# Fitting an antibody to an Erwinia XRE-family regulator

How can one binder cover greasy side chains while accommodating the positive and negative charges beside them? That is the problem posed by this largely helical site on an XRE-family transcriptional regulator from Erwinia. All structures and outcomes here are model predictions, untested by experiment.

Target sequence: MKTLLQVYFGKRVALLRKDKHLTQEALAEACDLNRTYLSGLETGKRNPSLSTISKLAKALGIQMKEIFI

Starting antibody Fv: VH: QVQLVQSGAEVKKPGSSVKVSCKASGGSLIDAHVGWVRQAPGQGLEWVGSVVPLIEIANYARKFQGRVTITADKSSNIAYMELTSLRFEDTAVYYCARKVELLSSLADDDEYREEEVWGQGTTVTVSS VL: QSALTQPPSASGSPGQSVTISCTGTYNDIEGTPRVSWYQQHAGKVPKLMIFEVSKRPSGVPDRFSGSKSGNTASLTVSGLQAEDEADYYCSSYSRRLGEWVFGGGTKLTVL

Backbone model:
């Protein structure tokens, strides 16, 4: 089930990943996630844990607050 | 299609406060990024801060930290910027801007786009 | 003081190309893809011309292009037209400052 927050977050991750010229495969690998999970995350189908969000920010080379700026 | 209409010009005394409104029509502010930028007479653009109404998180430039509050009323689709302890150097046109990221597909090779719309500006004059 | 440095002016004749530079640090330009360019005609609101270094919003002609090399982003206006006369500002998210920043602006004159 998608929430507006999950859709918003997923779009932010996709944008930031594309800003870094990373494929879904590459980002998923850097976060120890499978690509299918990341694809679902980016489409708002997943509600990621705080740990997952932290790993995404680290792999993207950003502070967590930059997801929301 | 999306339009931002800001509140009217304000003349304020030093030490007072101003609250500028920014009403969106033709699109929602809820999941957008609403930024505030000012421009003093004859000067360049300066970022003041922003808010994401969905999560009610605001960010401010260090220069304004402690004097500015940026909020949004999700039900009325209006964002606000309040600046307190006004100084003469706060005289400027204050703009709001709405940014939305558009992802047309999940394909890695698709271009994403950014929609960005600006309000008409609100002149704030700080004068004795 | 602007965190991003732009020349205060630039000029060109109709049909020529003009390039406007925007220089910051690694944390302002080189290490971030979030570089934008804005056009502002006198008395008008700013308009986004380029985002993410080189991408154009819908409705912006392809004679406006952006690039970056190292700590310098560049806006190139080719096929210069009279209506291109305006102020141009670069913008980025600065990780050094933790905030969005603008360059000081460049007044482009069409001779």
């Amino acid at each position: 089930m998608k929430t507006l927050l999950q859709v918003y977050f997923g779009k932010r991750v996709a944008l930031l990943r594309k800003d870094k010229h990373l494929t879904q495969e590459a980002l998923a690998e850097a976060c120890d996630l499978n690509r299918t999970y990341l694809s679902g995350l980016e489409t708002g189908k997943r509600n990621p844990s705080l740990s997952t969000i932290s790993k995404l920010a680290k792999a993207l080379g950003i502070q967590m607050k930059e997801i929301f700026i | 299609q999306v339009q931002l209409v800001q509140s009217g010009a304000e003349v304020k005394k030093p030490g007072s406060s101003v609250k500028v409104s920014c009403k969106a029509s033709g699109g929602s502010l809820i999941d957008a990024h609403v930024g505030w930028v000012r421009q003093a007479p004859g000067q360049g653009l300066e970022w003041v801060g922003s808010v994401v109404p969905l999560i009610e998180i605001a960010n401010y430039a260090r220069k304004f930290q402690g004097r500015v509050t940026i909020t949004a009323d999700k039900s009325s689709n209006i964002a606000y910027m309040e600046l307190t302890s006004l100084r003469f150097e706060d005289t400027a046109v204050y703009y709001c801007a709405r940014k939305v990221e558009l992802l047309s597909s999940l394909a890695d090779d698709d271009e994403y786009r950014e929609e960005e719309v600006w309000g008409q500006g609100t002149t704030v004059t700080v004068s004795s | 003081q602007s965190a991003l440095t732009q020349p205060p002016s630039a000029s060109g004749s109709p049909g020529q190309s003009v390039t406007i530079s925007c220089t910051g640090t690694y944390n302002d330009i080189e290490g971030t893809p979030r570089v934008s360019w804005y056009q502002q005609h006198a008395g008008k609101v700013p308009k986004l011309m380029i985002f993410e270094v080189s991408k154009r919003p819908s409705g912006v002609p392809d004679r406006f292009s952006g690039s970056k090399s190292g700590n310098t982003a560049s806006l190139t206006v080719s096929g210069l037209q009279a209506e291109d006369e305006a102020d141009y500002y670069c913008s980025s998210y600065s990780r050094r400052l933790g905030e969005w920043v603008f360059g000081g602006g460049t007044k482009l004159t069409v001779l």

H: and L: mark the antibody's heavy and light chains, each numbered sequentially; unprefixed residues belong to the target. Each design is compared with the parent sequence, the best found so far.

## Design 1

What happens with H:Leu54 to Trp and L:Gly98 to Tyr? The pair is predicted to weaken binding. In the parent sequence, H:Leu54 in CDR-H2 rests against Leu4, Leu5 and Tyr8, while the L:Gly98 backbone in CDR-L3 hydrogen-bonds to Lys65. The variant has no reliable modelled pose. Either ring may be too bulky.

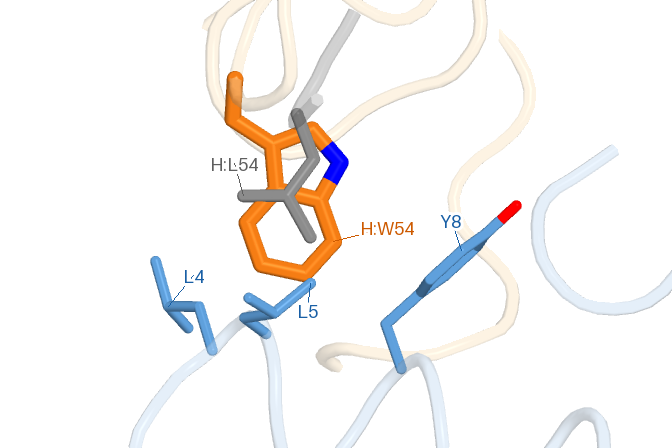
H:Leu54 to Trp near Leu4, Leu5 and Tyr8, with the old side chain gray, the new one orange and target residues blue. Only one of the repeated predictions is pictured each time, with dashes for its possible hydrogen bonds; only those that persist from model to model count as bonds in the text.

## Design 2

How do L:Pro33 to Arg and L:Arg34 to Tyr fare in CDR-L1? Predicted binding hardly moves. L:Arg33 adds a salt bridge to Asp19, which the proline only touched. L:Tyr34 gives up its predecessor's bridge to Asp19, but replaces a like-charge encounter with Arg12 by a hydrogen bond and touches Ile69. Other contacts with Ile69 and Lys11 disappear, so gains and losses may cancel.

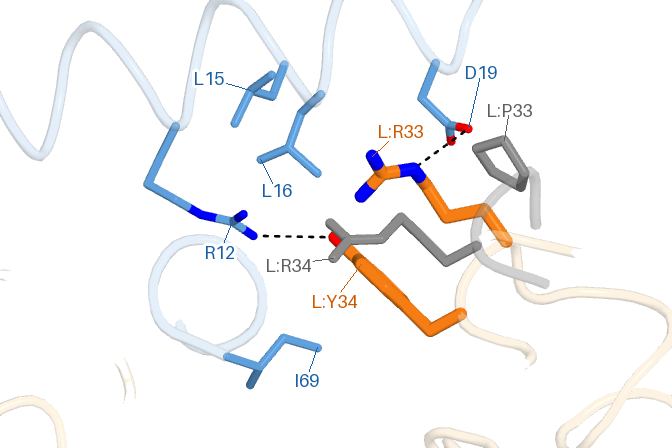
L:Pro33 to Arg and L:Arg34 to Tyr, with Arg12, Asp19 and Ile69.

## Design 3

What about H:Tyr112 to Trp with L:Pro33 to Asn? The calculation favors this pair, which becomes the parent sequence. In CDR-H3, tryptophan keeps the tyrosine's contact with Leu15 but loses its hydrogen bond to Asp19. L:Asn33 makes a backbone hydrogen bond with Asp19 and also bonds to His21. Polar groups plausibly suit this edge better than proline, though either mutation could be responsible.

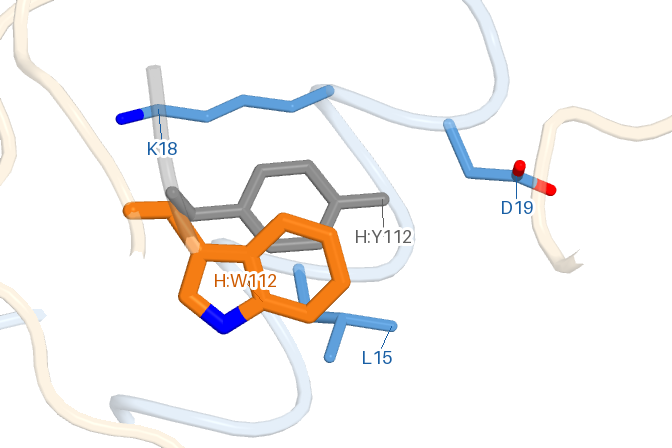
H:Tyr112 to Trp beside Leu15, Lys18 and Asp19.

## Design 4

What follows from H:Asp31 to Asn and L:Tyr93 to Arg? This design is predicted to bind far worse. In the parent sequence, H:Asp31 in CDR-H1 touches Leu4, and L:Tyr93 in CDR-L3 lies against Glu66 and Ile69. Losing that ring may be costly, but the variant yields no trustworthy pose to inspect.

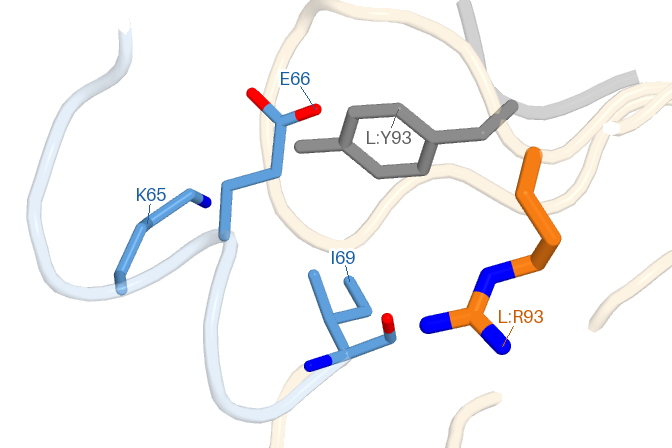
L:Tyr93 to Arg, laid onto the earlier design's pose near Lys65, Glu66 and Ile69.

## Design 5

And if L:Tyr93 to Arg accompanies L:Arg95 to Tyr? The calculation finds little difference. L:Arg93 loses Ile69 but takes over the salt bridge to Glu66 from L:Arg95, which also sat near the like-charged Lys20. L:Tyr95 settles against Leu16, Asp19, Lys20 and Ile62 and hydrogen-bonds to Asp19. One mutation may be compensating for the other.

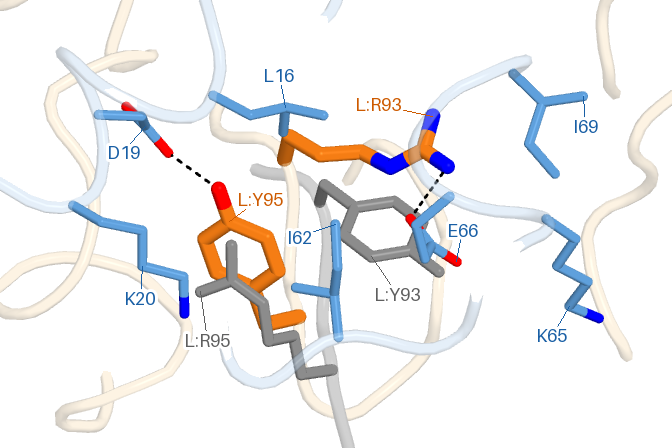
L:Tyr93 to Arg and L:Arg95 to Tyr, with Leu16, Asp19, Lys20, Ile62, Glu66 and Ile69.

## Design 6

What does H:Asp31 to Asn do alone? Predicted binding stays about level. The asparagine leaves Leu4 and only grazes Tyr8, so the acid seems dispensable. This points to L:Arg93, or the combination, as the trouble in design 4.

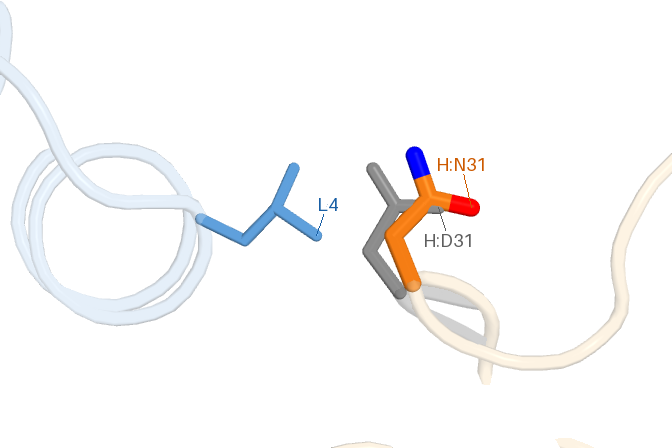
H:Asp31 to Asn near Leu4.

## Design 7

How do H:Ser105 to Asn and L:Arg95 to Asn compare with the parent sequence? They are disfavored by the calculation. Position H:105 in CDR-H3 makes no lasting contact either way. L:Asn95 surrenders the Glu66 salt bridge and finds no new partner, the likelier cause, although neither mutation is isolated.

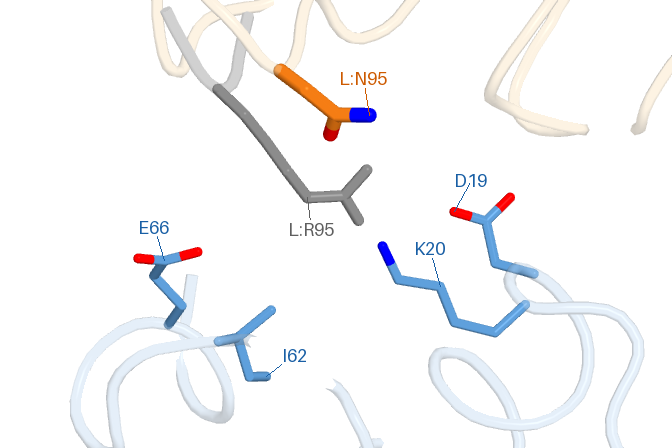
L:Arg95 to Asn, with Asp19, Lys20, Ile62 and Glu66.

## Design 8

What comes of H:Asp31 to Pro and H:Leu103 to Ile? Binding is predicted to be much the same. The proline loses Leu4, and H:Leu54 slips off Leu5. In CDR-H3, isoleucine keeps the leucine's contact with Lys11 and adds Leu15, perhaps an even trade overall.

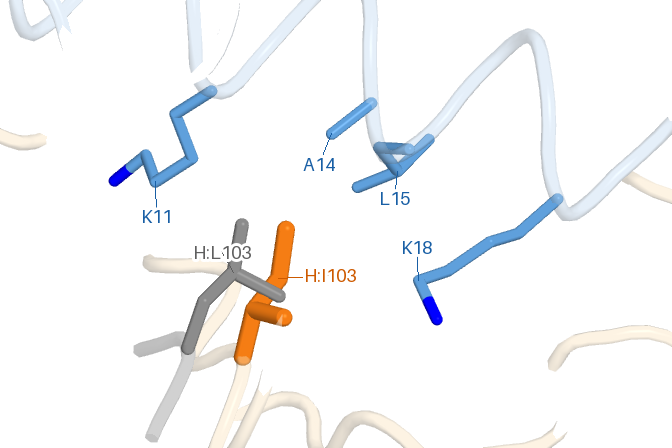
H:Leu103 to Ile beside Lys11, Ala14, Leu15 and Lys18.

## Design 9

Does H:Ala107 to Ser matter? The calculation is essentially indifferent. This CDR-H3 alanine has no persistent contact in the parent sequence, whereas serine makes a backbone hydrogen bond with Lys18. Such a bond may offer little when water competes for it.

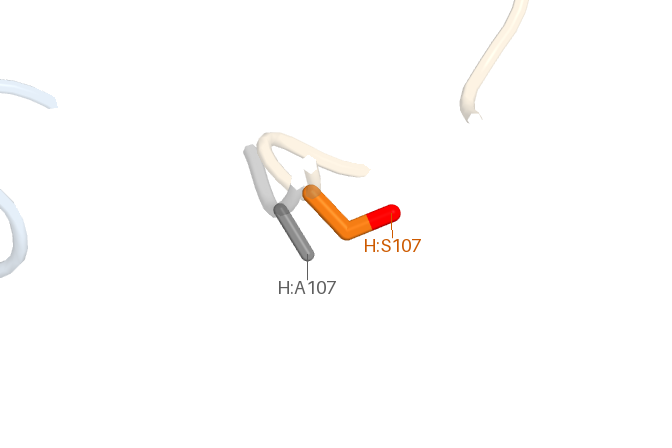
H:Ala107 to Ser, with no target residue close enough to draw.

## Design 10

What is the effect of H:His33 to Arg with L:Asn33 to Arg? Together they are predicted to weaken binding. H:His33 in CDR-H1 hydrogen-bonds to Tyr8 and touches Phe68 and Ile69. Arginine keeps only Ile69, bonding to its backbone, and brings positive charge near Arg12. L:Arg33 touches Asp19 but lacks the asparagine's hydrogen bonds. Either change could contribute.

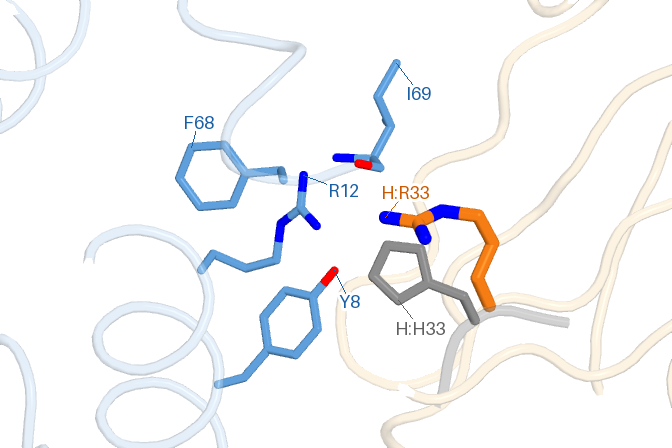
H:His33 to Arg among Tyr8, Arg12, Phe68 and Ile69.

## Design 11

How does L:Tyr93 to Arg fare alone? It is predicted to bind worse. The ring's packing against Glu66 and Ile69 gives way to a hydrogen bond with the Ile69 backbone and a charge close to Arg12. Lost packing and repulsion probably both count. The comparison suggests that L:Tyr95 offsets this mutation in design 5.

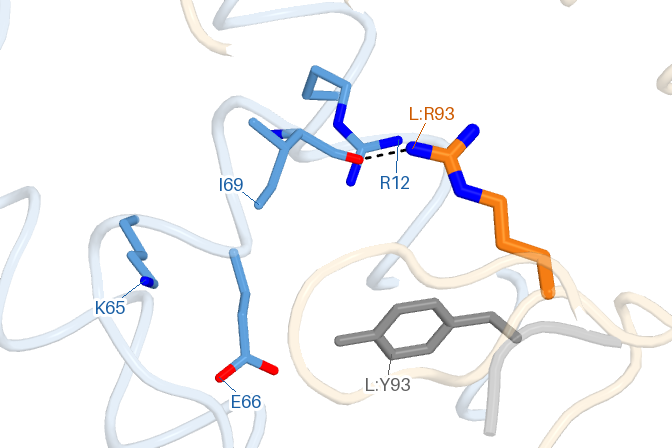
L:Tyr93 to Arg, with Arg12, Lys65, Glu66 and Ile69.

## Design 12

What about H:Leu103 to Ser? Predicted binding is virtually unchanged. Serine drops the contact with Lys11, while H:His33 gains packing against Tyr8 and L:Thr32 bonds to Asp19. A hydrophobic side chain at H:103 appears optional.

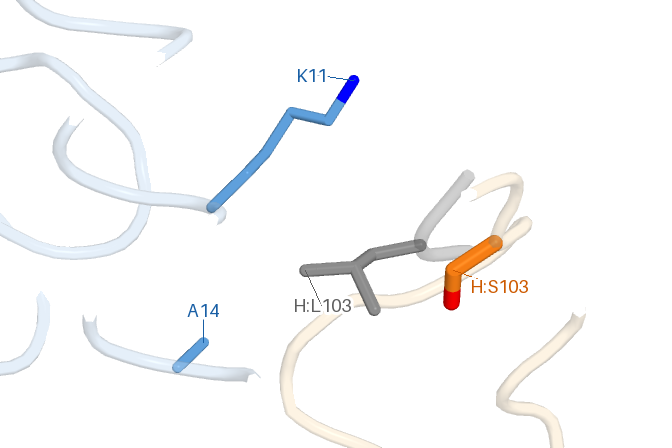
H:Leu103 to Ser near Lys11 and Ala14.

## Design 13

What happens with H:Asp31 to Ser and L:Arg95 to Tyr? The pair is predicted to strengthen binding greatly and becomes the parent sequence. H:Ser31 merely brushes Leu4 and Tyr8. L:Tyr95 trades the Glu66 salt bridge for a hydrogen bond to Asp19 and packing against Lys20 and Ile62. Its neutral ring can lie along the lysine without repulsion, while L:Tyr93 stays in place this time. Designs 5 and 11 make L:Tyr95 the likelier contributor, but the serine may share the credit.

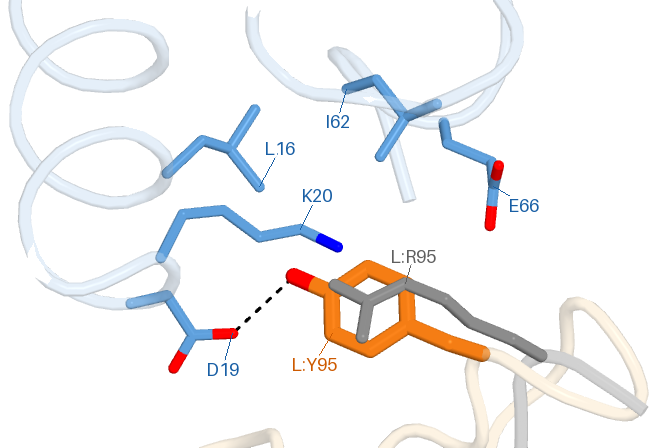
L:Arg95 to Tyr, with Leu16, Asp19, Lys20, Ile62 and Glu66.

## Design 14

How do H:Ser105 to Asp and L:Thr32 to His fare? The calculation disfavors them. H:105 again has no stable partner. In CDR-L1, L:Thr32 hydrogen-bonds to Asp19, which histidine scarcely reaches, and the acidic L:Glu52 now lies near that aspartate. Poorer pairing with Asp19 may explain the result, though an effect of H:Asp105 cannot be excluded.

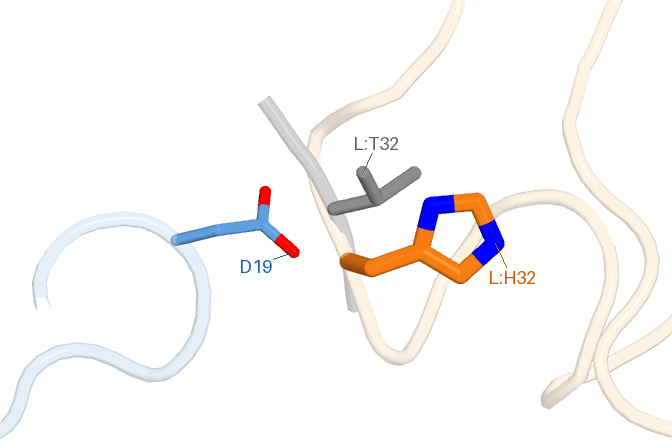
L:Thr32 to His beside Asp19.

## Design 15

What does H:Ile55 to Val do? It is predicted to bind better and is carried forward. Both side chains touch Phe68, but with the smaller valine, H:Val52 reaches that ring too, suggesting a closer CDR-H2 fit. The gain comes despite losing the bonds from H:Ala107 to Lys18 and H:Asp108 to Arg17.

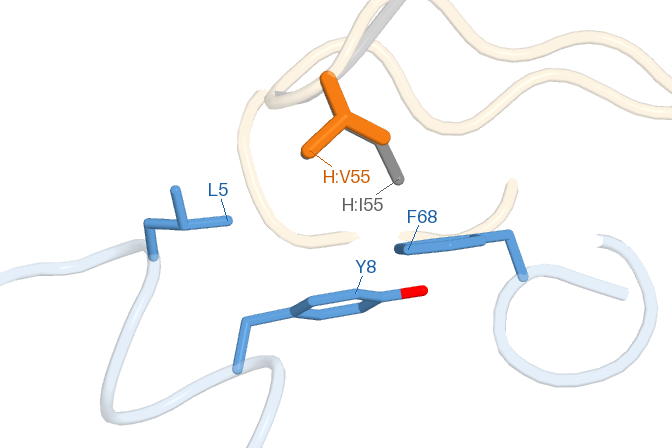
H:Ile55 to Val near Leu5, Tyr8 and Phe68.

## The resulting antibody

Design 15 is the best overall, with a confidently modelled interface and far better predicted binding than the start. It carries H:Asp31 to Ser, H:Ile55 to Val, H:Tyr112 to Trp, L:Pro33 to Asn and L:Arg95 to Tyr.

Final sequence: VH: QVQLVQSGAEVKKPGSSVKVSCKASGGSLISAHVGWVRQAPGQGLEWVGSVVPLVEIANYARKFQGRVTITADKSSNIAYMELTSLRFEDTAVYYCARKVELLSSLADDDEWREEEVWGQGTTVTVSS VL: QSALTQPPSASGSPGQSVTISCTGTYNDIEGTNRVSWYQQHAGKVPKLMIFEVSKRPSGVPDRFSGSKSGNTASLTVSGLQAEDEADYYCSSYSYRLGEWVFGGGTKLTVL

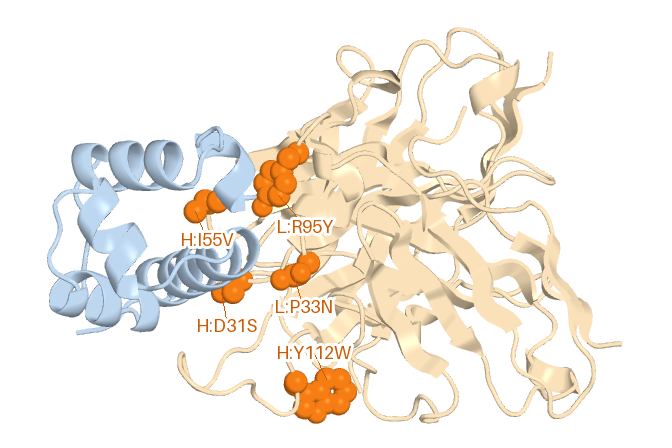
The final complex, with the target pale blue, the binder pale orange and side chains that differ from the start as orange spheres.

## What this target wants

The predictions favor compact hydrophobic side chains over Leu4, Leu5, Tyr8 and Phe68, supplied by H:Val52, H:Leu54, H:Val55 and H:Ile57. Beside them, H:His33 bonds to Tyr8 and H:Glu101 pairs with Arg12.

On the light chain, they favor tyrosine at L:93 against Glu66 and Ile69, and at L:95 against Lys20 and Ile62. Asp19 is served by hydrogen bonds from L:Thr32, L:Asn33 and L:Tyr95, and a salt bridge from L:Arg34. Positions H:31, H:103 and H:107 appear tolerant.

The calculation argues against adding arginine near Arg12, particularly at L:93. Less certainly, because the mutations come in pairs, it discourages large rings at H:54 and L:98, arginine at H:33, histidine at L:32 and asparagine at L:95.